The starting design is an antibody Fv that sits against a mostly helical face of antibiotic biosynthesis monooxygenase from Micromonospora. All structures and binding effects here are inferred by computation, not observed in experiments.

Target: MADAAIEAGQRYEDQVLALLPRHGGRVERRLRTDDAGTEVHVIRFDDRAGYEGFLVDPQRVALRAELGDAAPHTQVLEVHEV

Starting design: VH: QVQLQESGPGLVKPSETLSLTCTVSGFSMSKSFLHWVRQAPGKGLEWLGVIGYNGYTSYNTPFTSRLTISVDTSKNQFSLKLSSVTAADTAVYYCARELLLSLQHWGQGTLVTVSS VL: EIVLTQSPDFQSVTPKEKVTITCRASQSVLTFLHWYQQKPDQSPKLLIKHADELESGIPSRFSGSGSGTDFTLTINSLEAEDAATYYCQQDDDDQGTFGQGTKLEIK

In silico complex, binder last:
Amino acid sequence: MADAAIEAGQRYEDQVLALLPRHGGRVERRLRTDDAGTEVHVIRFDDRAGYEGFLVDPQRVALRAELGDAAPHTQVLEVHEV
Amino acid sequence: QVQLQESGPGLVKPSETLSLTCTVSGFSMSKSFLHWVRQAPGKGLEWLGVIGYNGYTSYNTPFTSRLTISVDTSKNQFSLKLSSVTAADTAVYYCARELLLSLQHWGQGTLVTVSS
Amino acid sequence: EIVLTQSPDFQSVTPKEKVTITCRASQSVLTFLHWYQQKPDQSPKLLIKHADELESGIPSRFSGSGSGTDFTLTINSLEAEDAATYYCQQDDDDQGTFGQGTKLEIK
């Protein structure tokens, strides 16, 4: 995995997470694998409207498009405590 | 072509409310975050606040009790109201469009003088 | 509250020289640091976004670097038209804070 691709992915994650407050969201935990190739975020929103707004935020889409081939694969899971 | 143009009275009396409007064209307000920035004569840039298409606002902390930013998408306008002004509020006021988390497009600025 | 401190406040420079301007943040802003140029009687103009990304239409003599708390704007071969005031801005805490500015004049 190229160092430049890792740096671009981390920059993308930093920038996307910075949009969360604008949607009533916050990061509760941010985890990174030892090779720095993957991050896991536990994110909480004040309500569902904020979560849905974040998913479709045009700035989030624009940031990913600017990364091009360096854009990380993203998987989103809706979860609750058990 | 993206354009932003500030308008409003050039002179405001102390203790009154400063009101400015930014008229925009060439982009969709429904996809944008819009900012106000001011610059006192001979001084640096001072960020005032932001409003988003989704109604989100954030104001520079010292201004939270005096500042209101609002949007009227039907008129392609967003507005600034600053209450209880003093001579310290004399400045050139800029509106700006945020794109990709930076202020990419700026209006030409309008000078507001606070004087009795 | 994040405070941005630029250095120097003022610099008188000769054309063709390399100029370096620094911006130091009071806490990490990651790469959420942008550089603007403002010429007399003009609006600010975005030069560098996200620490090191040159904005379209900006001459390649401008470059940016840094992350976290220490950032640098470099003009590799100063042109007379580069006489202006330069501002850094952060947006990590959704507060859009500007540095105090650095004025460059031509000797």
């Amino acid at each position: 995995m190229a160092d430049a691709a890792i740096e671009a992915g981390q920059r993308y994650e930093d920038q996307v997470l910075a949009l969360l407050p604008r949607h009533g969201g916050r990061v509760e935990r941010r985890l990174r694998t030892d090779d720095a190739g993957t991050e896991v975020h536990v994110i909480r929103f004040d309500d569902r409207a904020g979560y849905e707004g974040f998913l479709v935020d045009p700035q989030r889409v624009a940031l990913r498009a600017e990364l091009g081939d360096a854009a990380p694969h993203t998987q989103v899971l809706e979860v609750h405590e058990v | 072509q993206v354009q932003l143009q500030e308008s409003g009275p050039g002179l405001v009396k102390p203790s009154e409310t400063l009101s400015l409007t930014c008229t925009v064209s060439g982009f969709s307000m429904s996809k944008s975050f819009l900012h106000w920035v001011r610059q006192a004569p001979g001084k640096g840039l001072e960020w005032l606040g932001v409003i988003g298409y989704n109604g989100y606002t954030s104001y520079n902390t010292p201004f939270t009790s005096r500042l209101t930013i609002s949007v009227d998408t039907s008129k392609n306008q967003f507005s600034l109201k600053l209450s209880s002004v003093t001579a310290a509020d004399t400045a050139v006021y800029y509106c700006a469009r945020e794109l990709l988390l930076s202020l990419q497009h700026w209006g030409q600025g309008t000078l507001v003088t606070v004087s009795s | 509250e994040i405070v941005l401190t630029q250095s120097p406040d003022f610099q008188s420079v000769t054309p063709k020289e390399k100029v370096t301007i620094t911006c130091r943040a009071s806490q990490s802003v990651l790469t959420f640091l942008h550089w603007y140029q403002q010429k007399p009687d003009q609006s600010p103009k975005l030069l560098i976004k996200h620490a090191d990304e040159l904005e379209s239409g900006i001459p390649s003599r401008f470059s940016g670097s840094g992350s976290g708390t220490d950032f640098t704007l470099t003009i590799n071969s100063l042109e007379a038209e580069d006489a202006a005031t330069y501002y850094c801005q952060q947006d990590d805490d959704d507060q859009g804070t500007f540095g105090q500015g650095t004025k460059l004049e031509i000797k």

Binder residues carry HC (heavy chain) or LC (light chain) and are numbered sequentially along each chain; residues without a prefix belong to the target. The HC loops surround R22 and cover P58, Q59, A62 and L63. The LC loops follow the helix bearing R11, D14, Q15 and A18. Acidic binder residues form salt bridges with both arginines. Each step is compared with the baseline, the best design so far.

## Step 1

HC F33, in CDR-H1, rests against R22 and Q59. What does enlarging its ring with HC F33W do?

Prediction: Binding is expected to stay about the same, so the baseline stands. Tryptophan touches the same residues, and the HC L100 backbone gains a hydrogen bond to Q59. The site seems to accept a larger ring without rewarding it.

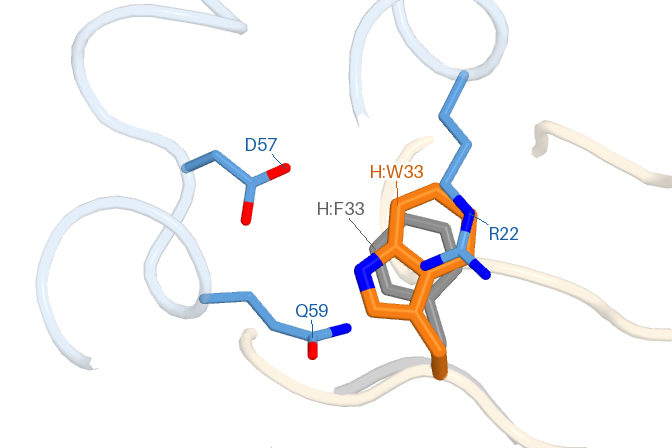
HC F33W is shown with R22, D57 and Q59, with the old side chain gray, the new one orange and target residues blue. Only one of the repeated predictions is pictured each time, with dashes for its possible hydrogen bonds; only those that persist from model to model count as bonds in the text.

## Step 2

HC F33 meets R22 and Q59, LC T31 grazes R11, and LC F32 covers D14, Q15 and A18. How does HC F33L with LC T31S/F32Y fare?

Prediction: The combination is predicted to impair binding and is dropped. No reliable bound structure emerges, so contacts cannot say which mutation is responsible.

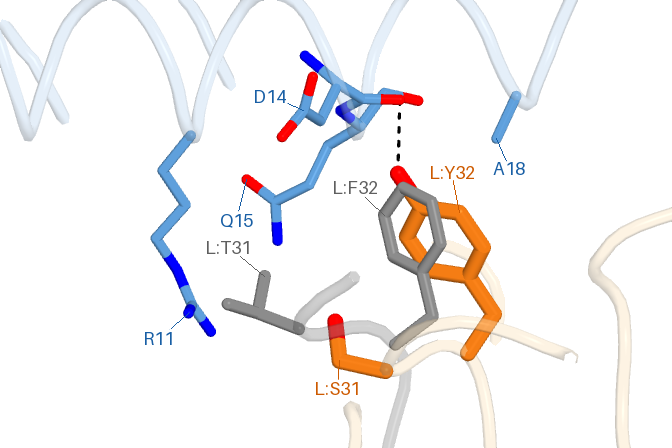
LC T31S/F32Y is shown with R11, D14, Q15 and A18.

## Step 3

HC E98 forms a salt bridge with R22 and a hydrogen bond with Q59. LC D52 and LC E53 pair with R11, though LC E53 also lies near the like-charged E66. What follows from HC E98W with LC D52W/E53W?

Prediction: Predicted affinity decreases, and the baseline stays. The variant's placement is uncertain, but bulky neutral rings cannot form salt bridges, so both arginines probably lose useful partners.

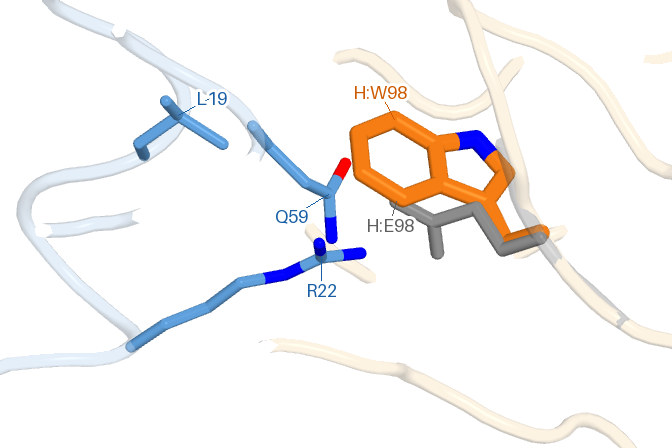
HC E98W is overlaid on the baseline pose beside L19, R22 and Q59.

## Step 4

HC Y53 leans on P58, HC Y56 on R22, and HC L100 on A62 and L63. What is the effect of HC Y53A/Y56R/L100F?

Prediction: This set is expected to hurt and is discarded. Without a dependable pose, lost contact with P58, repulsion from R22 and crowding near L63 all remain possible causes.

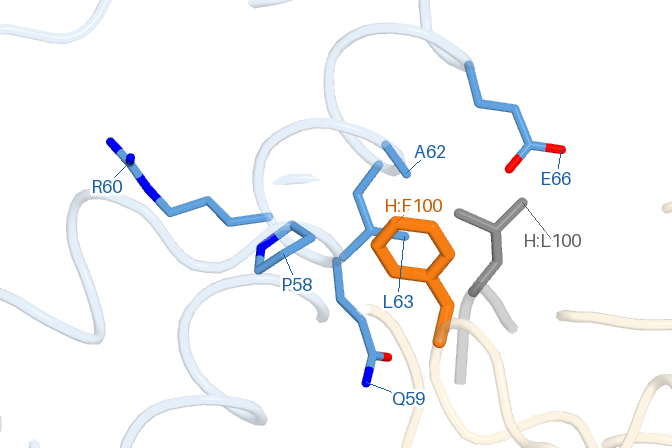
HC L100F is overlaid on the baseline pose beside P58, Q59, R60, A62, L63 and E66.

## Step 5

LC F32, in CDR-L1, lies across D14, Q15 and A18. What happens when LC F32K puts a flexible, positive side chain there?

Prediction: Predicted affinity holds roughly level, and phenylalanine stays. Lysine touches D14 and A18 and hydrogen-bonds to the D14 backbone, while HC L101 gains contact with L19 and a backbone hydrogen bond to Q59. These additions may only offset the lost Q15 contact.

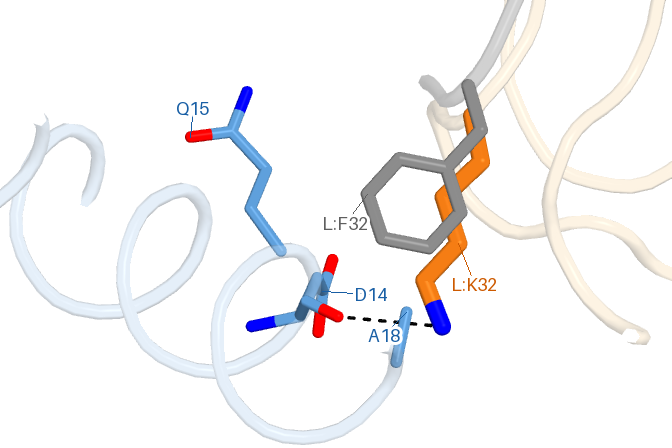
LC F32K is shown with D14, Q15 and A18.

## Step 6

HC F33 contacts R22 and Q59, LC F32 contacts D14, Q15 and A18, and framework residue LC K49 just reaches E66. What does HC F33E with LC F32D/K49H do?

Prediction: The result is a predicted loss with no trustworthy pose, and nothing is kept. Burying new carboxylates may be costly, especially beside the acidic D14, but the mutations cannot be judged separately.

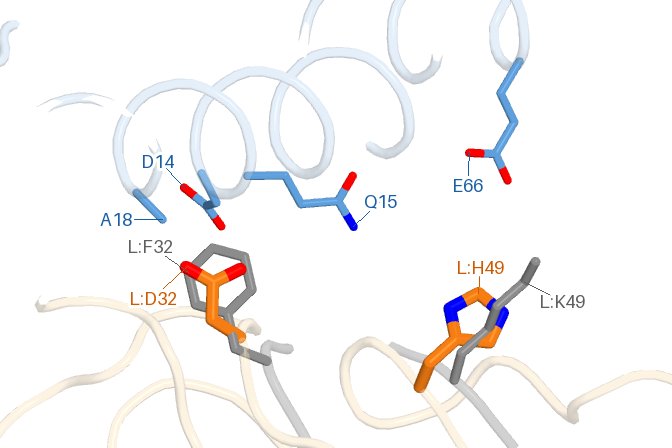
LC F32D/K49H is shown with D14, Q15, A18 and E66.

## Step 7

The ring of LC F32 still spans D14, Q15 and A18. How does the smaller, aliphatic side chain of LC F32L compare?

Prediction: It is predicted to improve binding and enters the baseline. Leucine touches only Q15, but HC L101 now reaches L19, and the backbones of HC L100 and HC L101 both hydrogen-bond to Q59. A compact, uncharged residue may let CDR-H3 settle more closely. Some of these contacts also appear in steps 1 and 5 without benefit, so none alone explains the result.

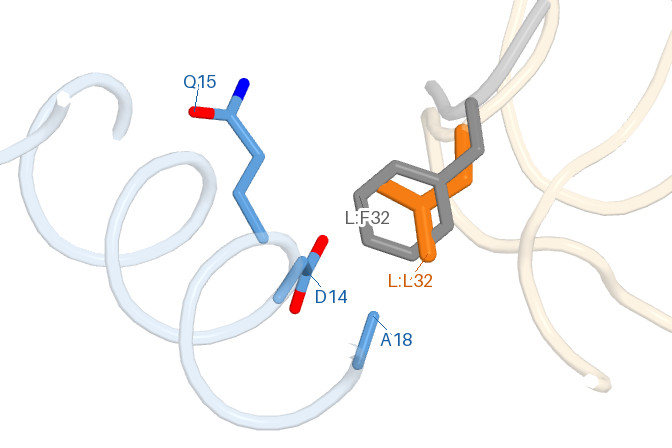
LC F32L is shown with D14, Q15 and A18.

## Step 8

LC L30 lies against the acidic D14. What comes of adding a positive charge with LC L30K?

Prediction: No appreciable change in binding is predicted, and the mutation is set aside. Lysine touches D14 as leucine does and forms no salt bridge, which may be why the opposite charge adds little.

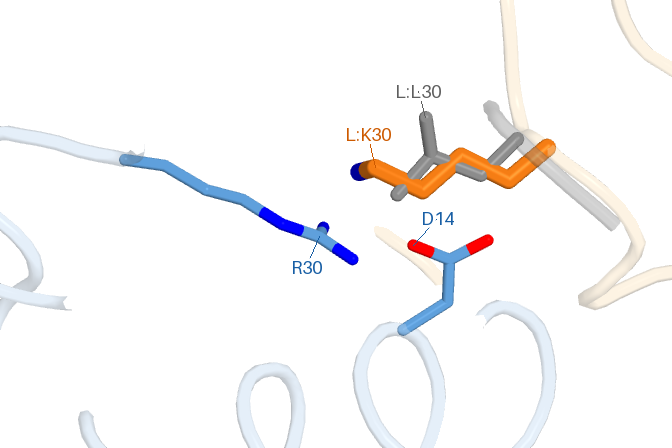
LC L30K is shown with the target's D14 and R30.

## Step 9

In the current baseline, HC F33 rests only on R22. What does adding a hydroxyl through HC F33Y do?

Prediction: Predicted affinity increases, and tyrosine is carried forward. It lies against R22, D57 and Q59 and hydrogen-bonds to D57, although HC E98 loses its bond to Q59. The ring likely holds the hydroxyl where D57 can accept a bond, which neither phenylalanine nor tryptophan makes.

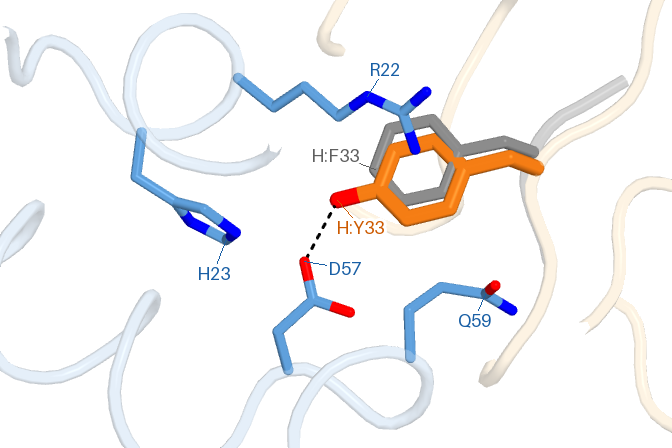
HC F33Y is shown with R22, H23, D57 and Q59.

## Step 10

HC L101, in CDR-H3, nestles among Q15, L19 and L63, with its backbone bonded to Q59. How does HC L101K fare?

Prediction: Lysine is expected to hurt binding, so leucine remains. Those contacts disappear, and the new positive charge sits close to R22. Repulsion probably compounds the loss of hydrophobic packing.

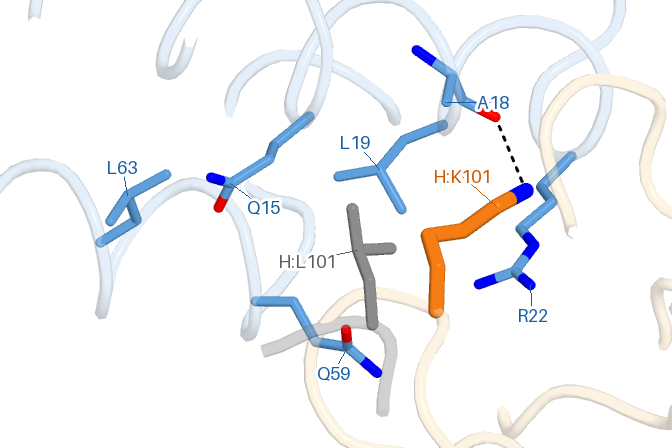
HC L101K is shown with Q15, A18, L19, R22, Q59 and L63.

## Step 11

LC T31 makes glancing contact with R11 and D14. Does removing its methyl group with LC T31S matter?

Prediction: Modelled binding is essentially unchanged, as is the baseline. Serine settles against R11, and the methyl seems dispensable. This hints that the other mutations account for step 2, though the baseline differs.

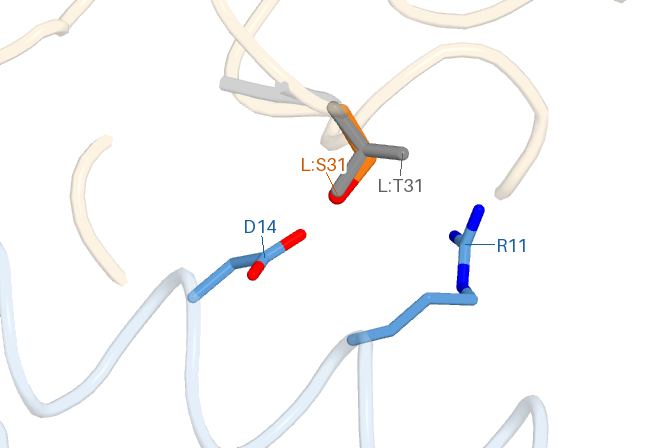
LC T31S is shown with R11 and D14.

## Step 12

LC L30 touches D14, while in CDR-L3, LC D91 skims A18 and LC D94 forms a salt bridge with R22. What is the effect of LC L30K/D91T/D94E?

Prediction: This is a predicted gain, and all three mutations join the baseline. LC K30 still touches D14, LC T91 still skims A18, and LC E94 lies on P21 instead of pairing with R22. These contacts offer no clear explanation. LC L30K alone is neutral in step 8, which points toward the CDR-L3 changes or a joint effect.

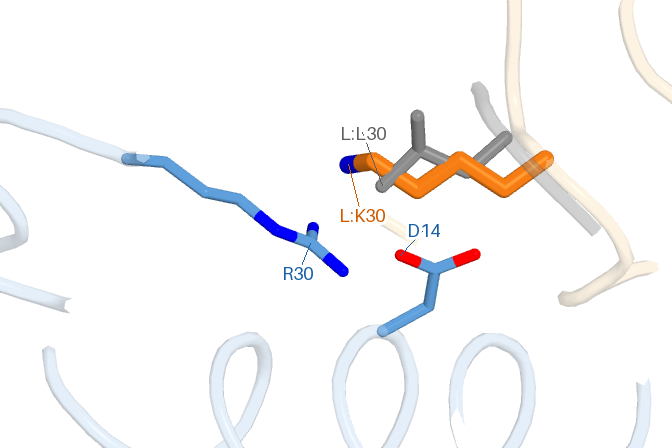
LC L30K is shown with the target's D14 and R30.

## Step 13

HC K31 rests on P58, HC E98 pairs with R22, and LC K30 touches D14. What happens with HC K31Y/E98W and LC K30R?

Prediction: Predicted affinity decreases sharply, and the set is rejected. The variant cannot be placed reliably. HC E98W is shared with step 3, making the lost R22 salt bridge a suspect, though neither step isolates it.

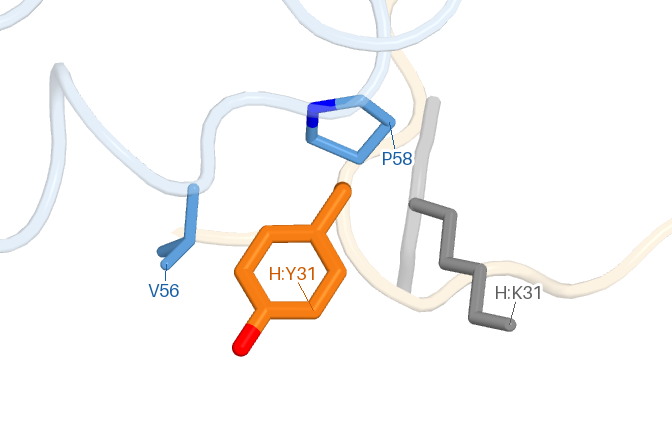
HC K31Y is overlaid on the baseline pose beside V56 and P58.

## Step 14

HC L100 lies along A62, L63 and E66, its backbone bonded to Q59. What does the extra bulk of HC L100W do?

Prediction: It is predicted to impair binding and is not kept. Tryptophan retains the backbone bond but otherwise touches only L63. HC L101 loses L63, and LC E53 loses its R11 salt bridge. The ring seems to shift the interface, at a cost not repaid by new hydrogen bonds (HC E98 to Q59, LC T31 to D14) or by HC L101 reaching A18.

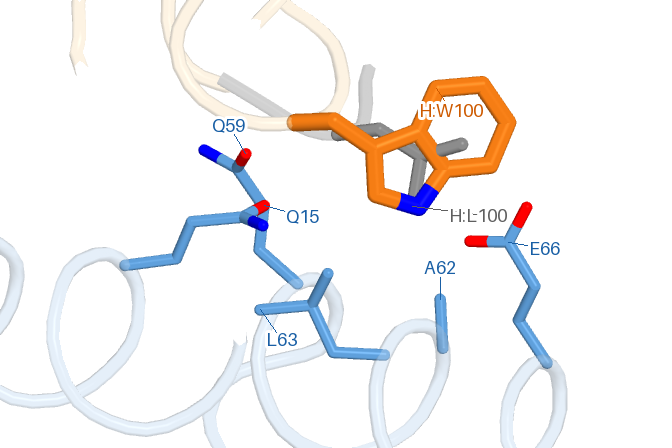
HC L100W is shown with Q15, Q59, A62, L63 and E66.

## Step 15

HC Y33 contacts R22, D57 and Q59, and now hydrogen-bonds to H23 as well as D57. LC L32 touches Q15, and LC E94 touches P21. What if HC Y33F and LC L32F/E94D restore the starting residues?

Prediction: A large predicted loss follows, and the baseline holds. HC F33 keeps only R22, LC F32 again spans D14, Q15 and A18, and LC D94 finds no stable partner. HC L100 loses E66, and HC L101 loses Q15 and L19. Undoing steps 7 and 9 probably contributes, but each mutation's share is unknown.

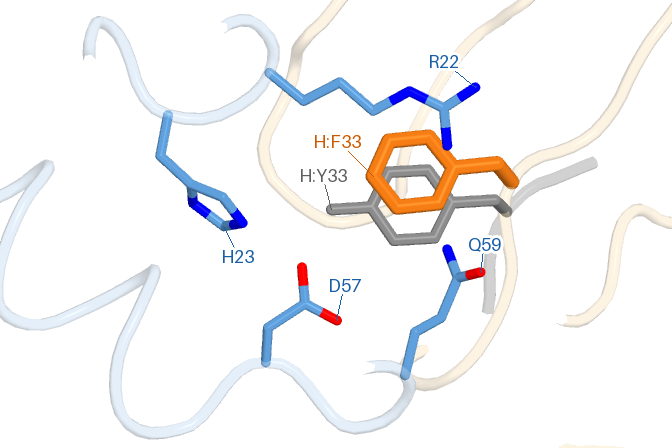
HC Y33F is shown with R22, H23, D57 and Q59.

## Step 16

HC Y33 combines packing against R22, D57 and Q59 with hydrogen bonds to H23 and D57. How does the short amide of HC Y33N compare?

Prediction: It is expected to hurt binding badly, and tyrosine stays. Asparagine only brushes R22 and Q59, and HC N54 loses its bond to the R22 backbone. HC Y53 picks up H23, D57 and a bond to the G53 backbone, apparently without compensating. Polarity seems insufficient without the ring's reach.

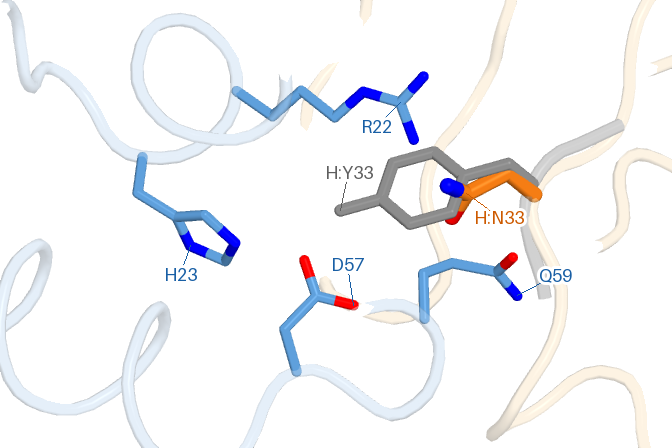
HC Y33N is shown with R22, H23, D57 and Q59.

## Step 17

HC Y56 flanks R22. LC H50 touches and hydrogen-bonds to Q15, with a backbone bond to R11, while LC E53 pairs with R11 near E66. What results from HC Y56L with LC H50E/E53W?

Prediction: The set is predicted to impair binding greatly and is dropped. HC L56 scarcely reaches R22, LC E50 preserves the histidine's contacts, and LC W53 lies on E66 without the R11 salt bridge. HC Y53 and HC N54 change contacts as in step 16, and HC L101 loses L63. A looser hold on both arginines is a plausible cause.

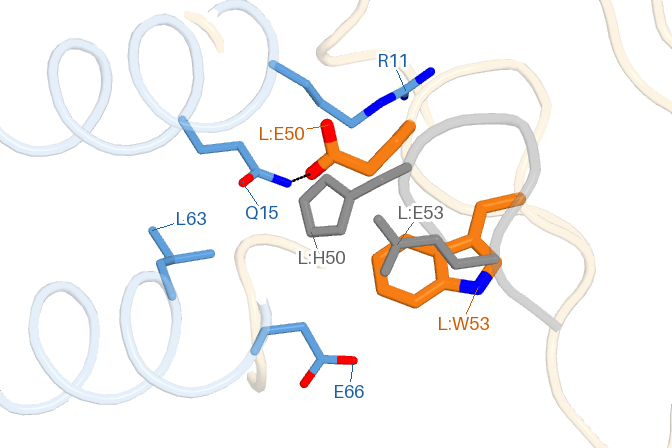
LC H50E/E53W is shown with R11, Q15, L63 and E66.

## Step 18

HC Y33 still lies against R22, D57 and Q59, bonded to H23 and D57. What does the flexible, nonpolar side chain of HC Y33M do?

Prediction: Predicted affinity decreases, though less than with asparagine, and the baseline remains. Methionine keeps only R22, while HC L100 loses E66 and HC L101 loses L63. It seems to replace some of the ring's packing but none of the hydroxyl's bonding.

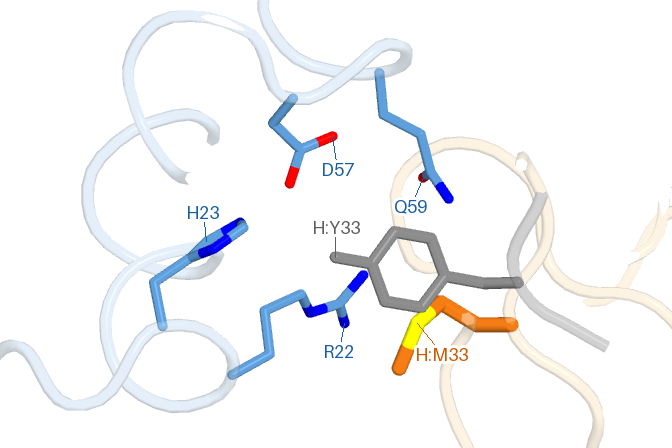
HC Y33M is shown with R22, H23, D57 and Q59.

## The resulting design

The best design is the baseline from step 12, carrying HC F33Y and LC L30K/F32L/D91T/D94E. It is predicted to bind far better than the start, with moderate confidence in the modelled interface.

Final design: VH: QVQLQESGPGLVKPSETLSLTCTVSGFSMSKSYLHWVRQAPGKGLEWLGVIGYNGYTSYNTPFTSRLTISVDTSKNQFSLKLSSVTAADTAVYYCARELLLSLQHWGQGTLVTVSS VL: EIVLTQSPDFQSVTPKEKVTITCRASQSVKTLLHWYQQKPDQSPKLLIKHADELESGIPSRFSGSGSGTDFTLTINSLEAEDAATYYCQQTDDEQGTFGQGTKLEIK

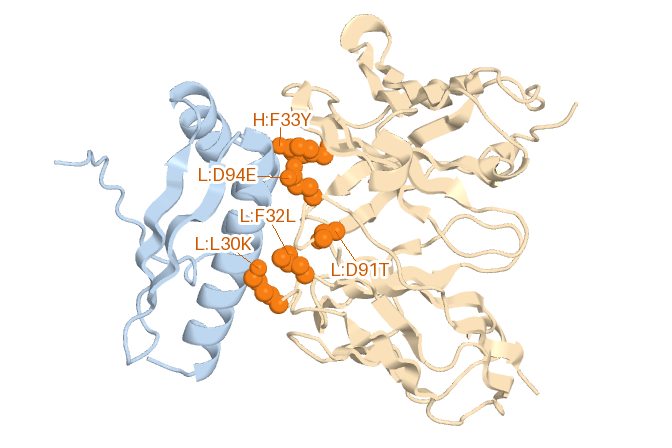
The final complex shows the target in pale blue and the binder in pale orange, with side chains that differ from the start as orange spheres.

## What this target wants

The predictions most clearly favor tyrosine at HC 33, with its ring against R22 and its hydroxyl reaching H23 and D57. They also favor leucines at HC 100 and HC 101, which together cover L19, A62 and L63 while their backbones bond to Q59. At LC 32, a compact leucine beside Q15 is preferred to phenylalanine or lysine.

Around this core, the favored designs keep HC E98 and HC Y56 against R22, and the acidic LC D52 and LC E53 against R11. That evidence comes from combined mutations, as does the support for LC T91 and LC E94. LC 30 and LC 31 appear more tolerant.

The predictions argue against a positive charge at HC 101, tryptophan's bulk at HC 100, nonaromatic residues at HC 33, and trading the arginines' acidic partners for large rings.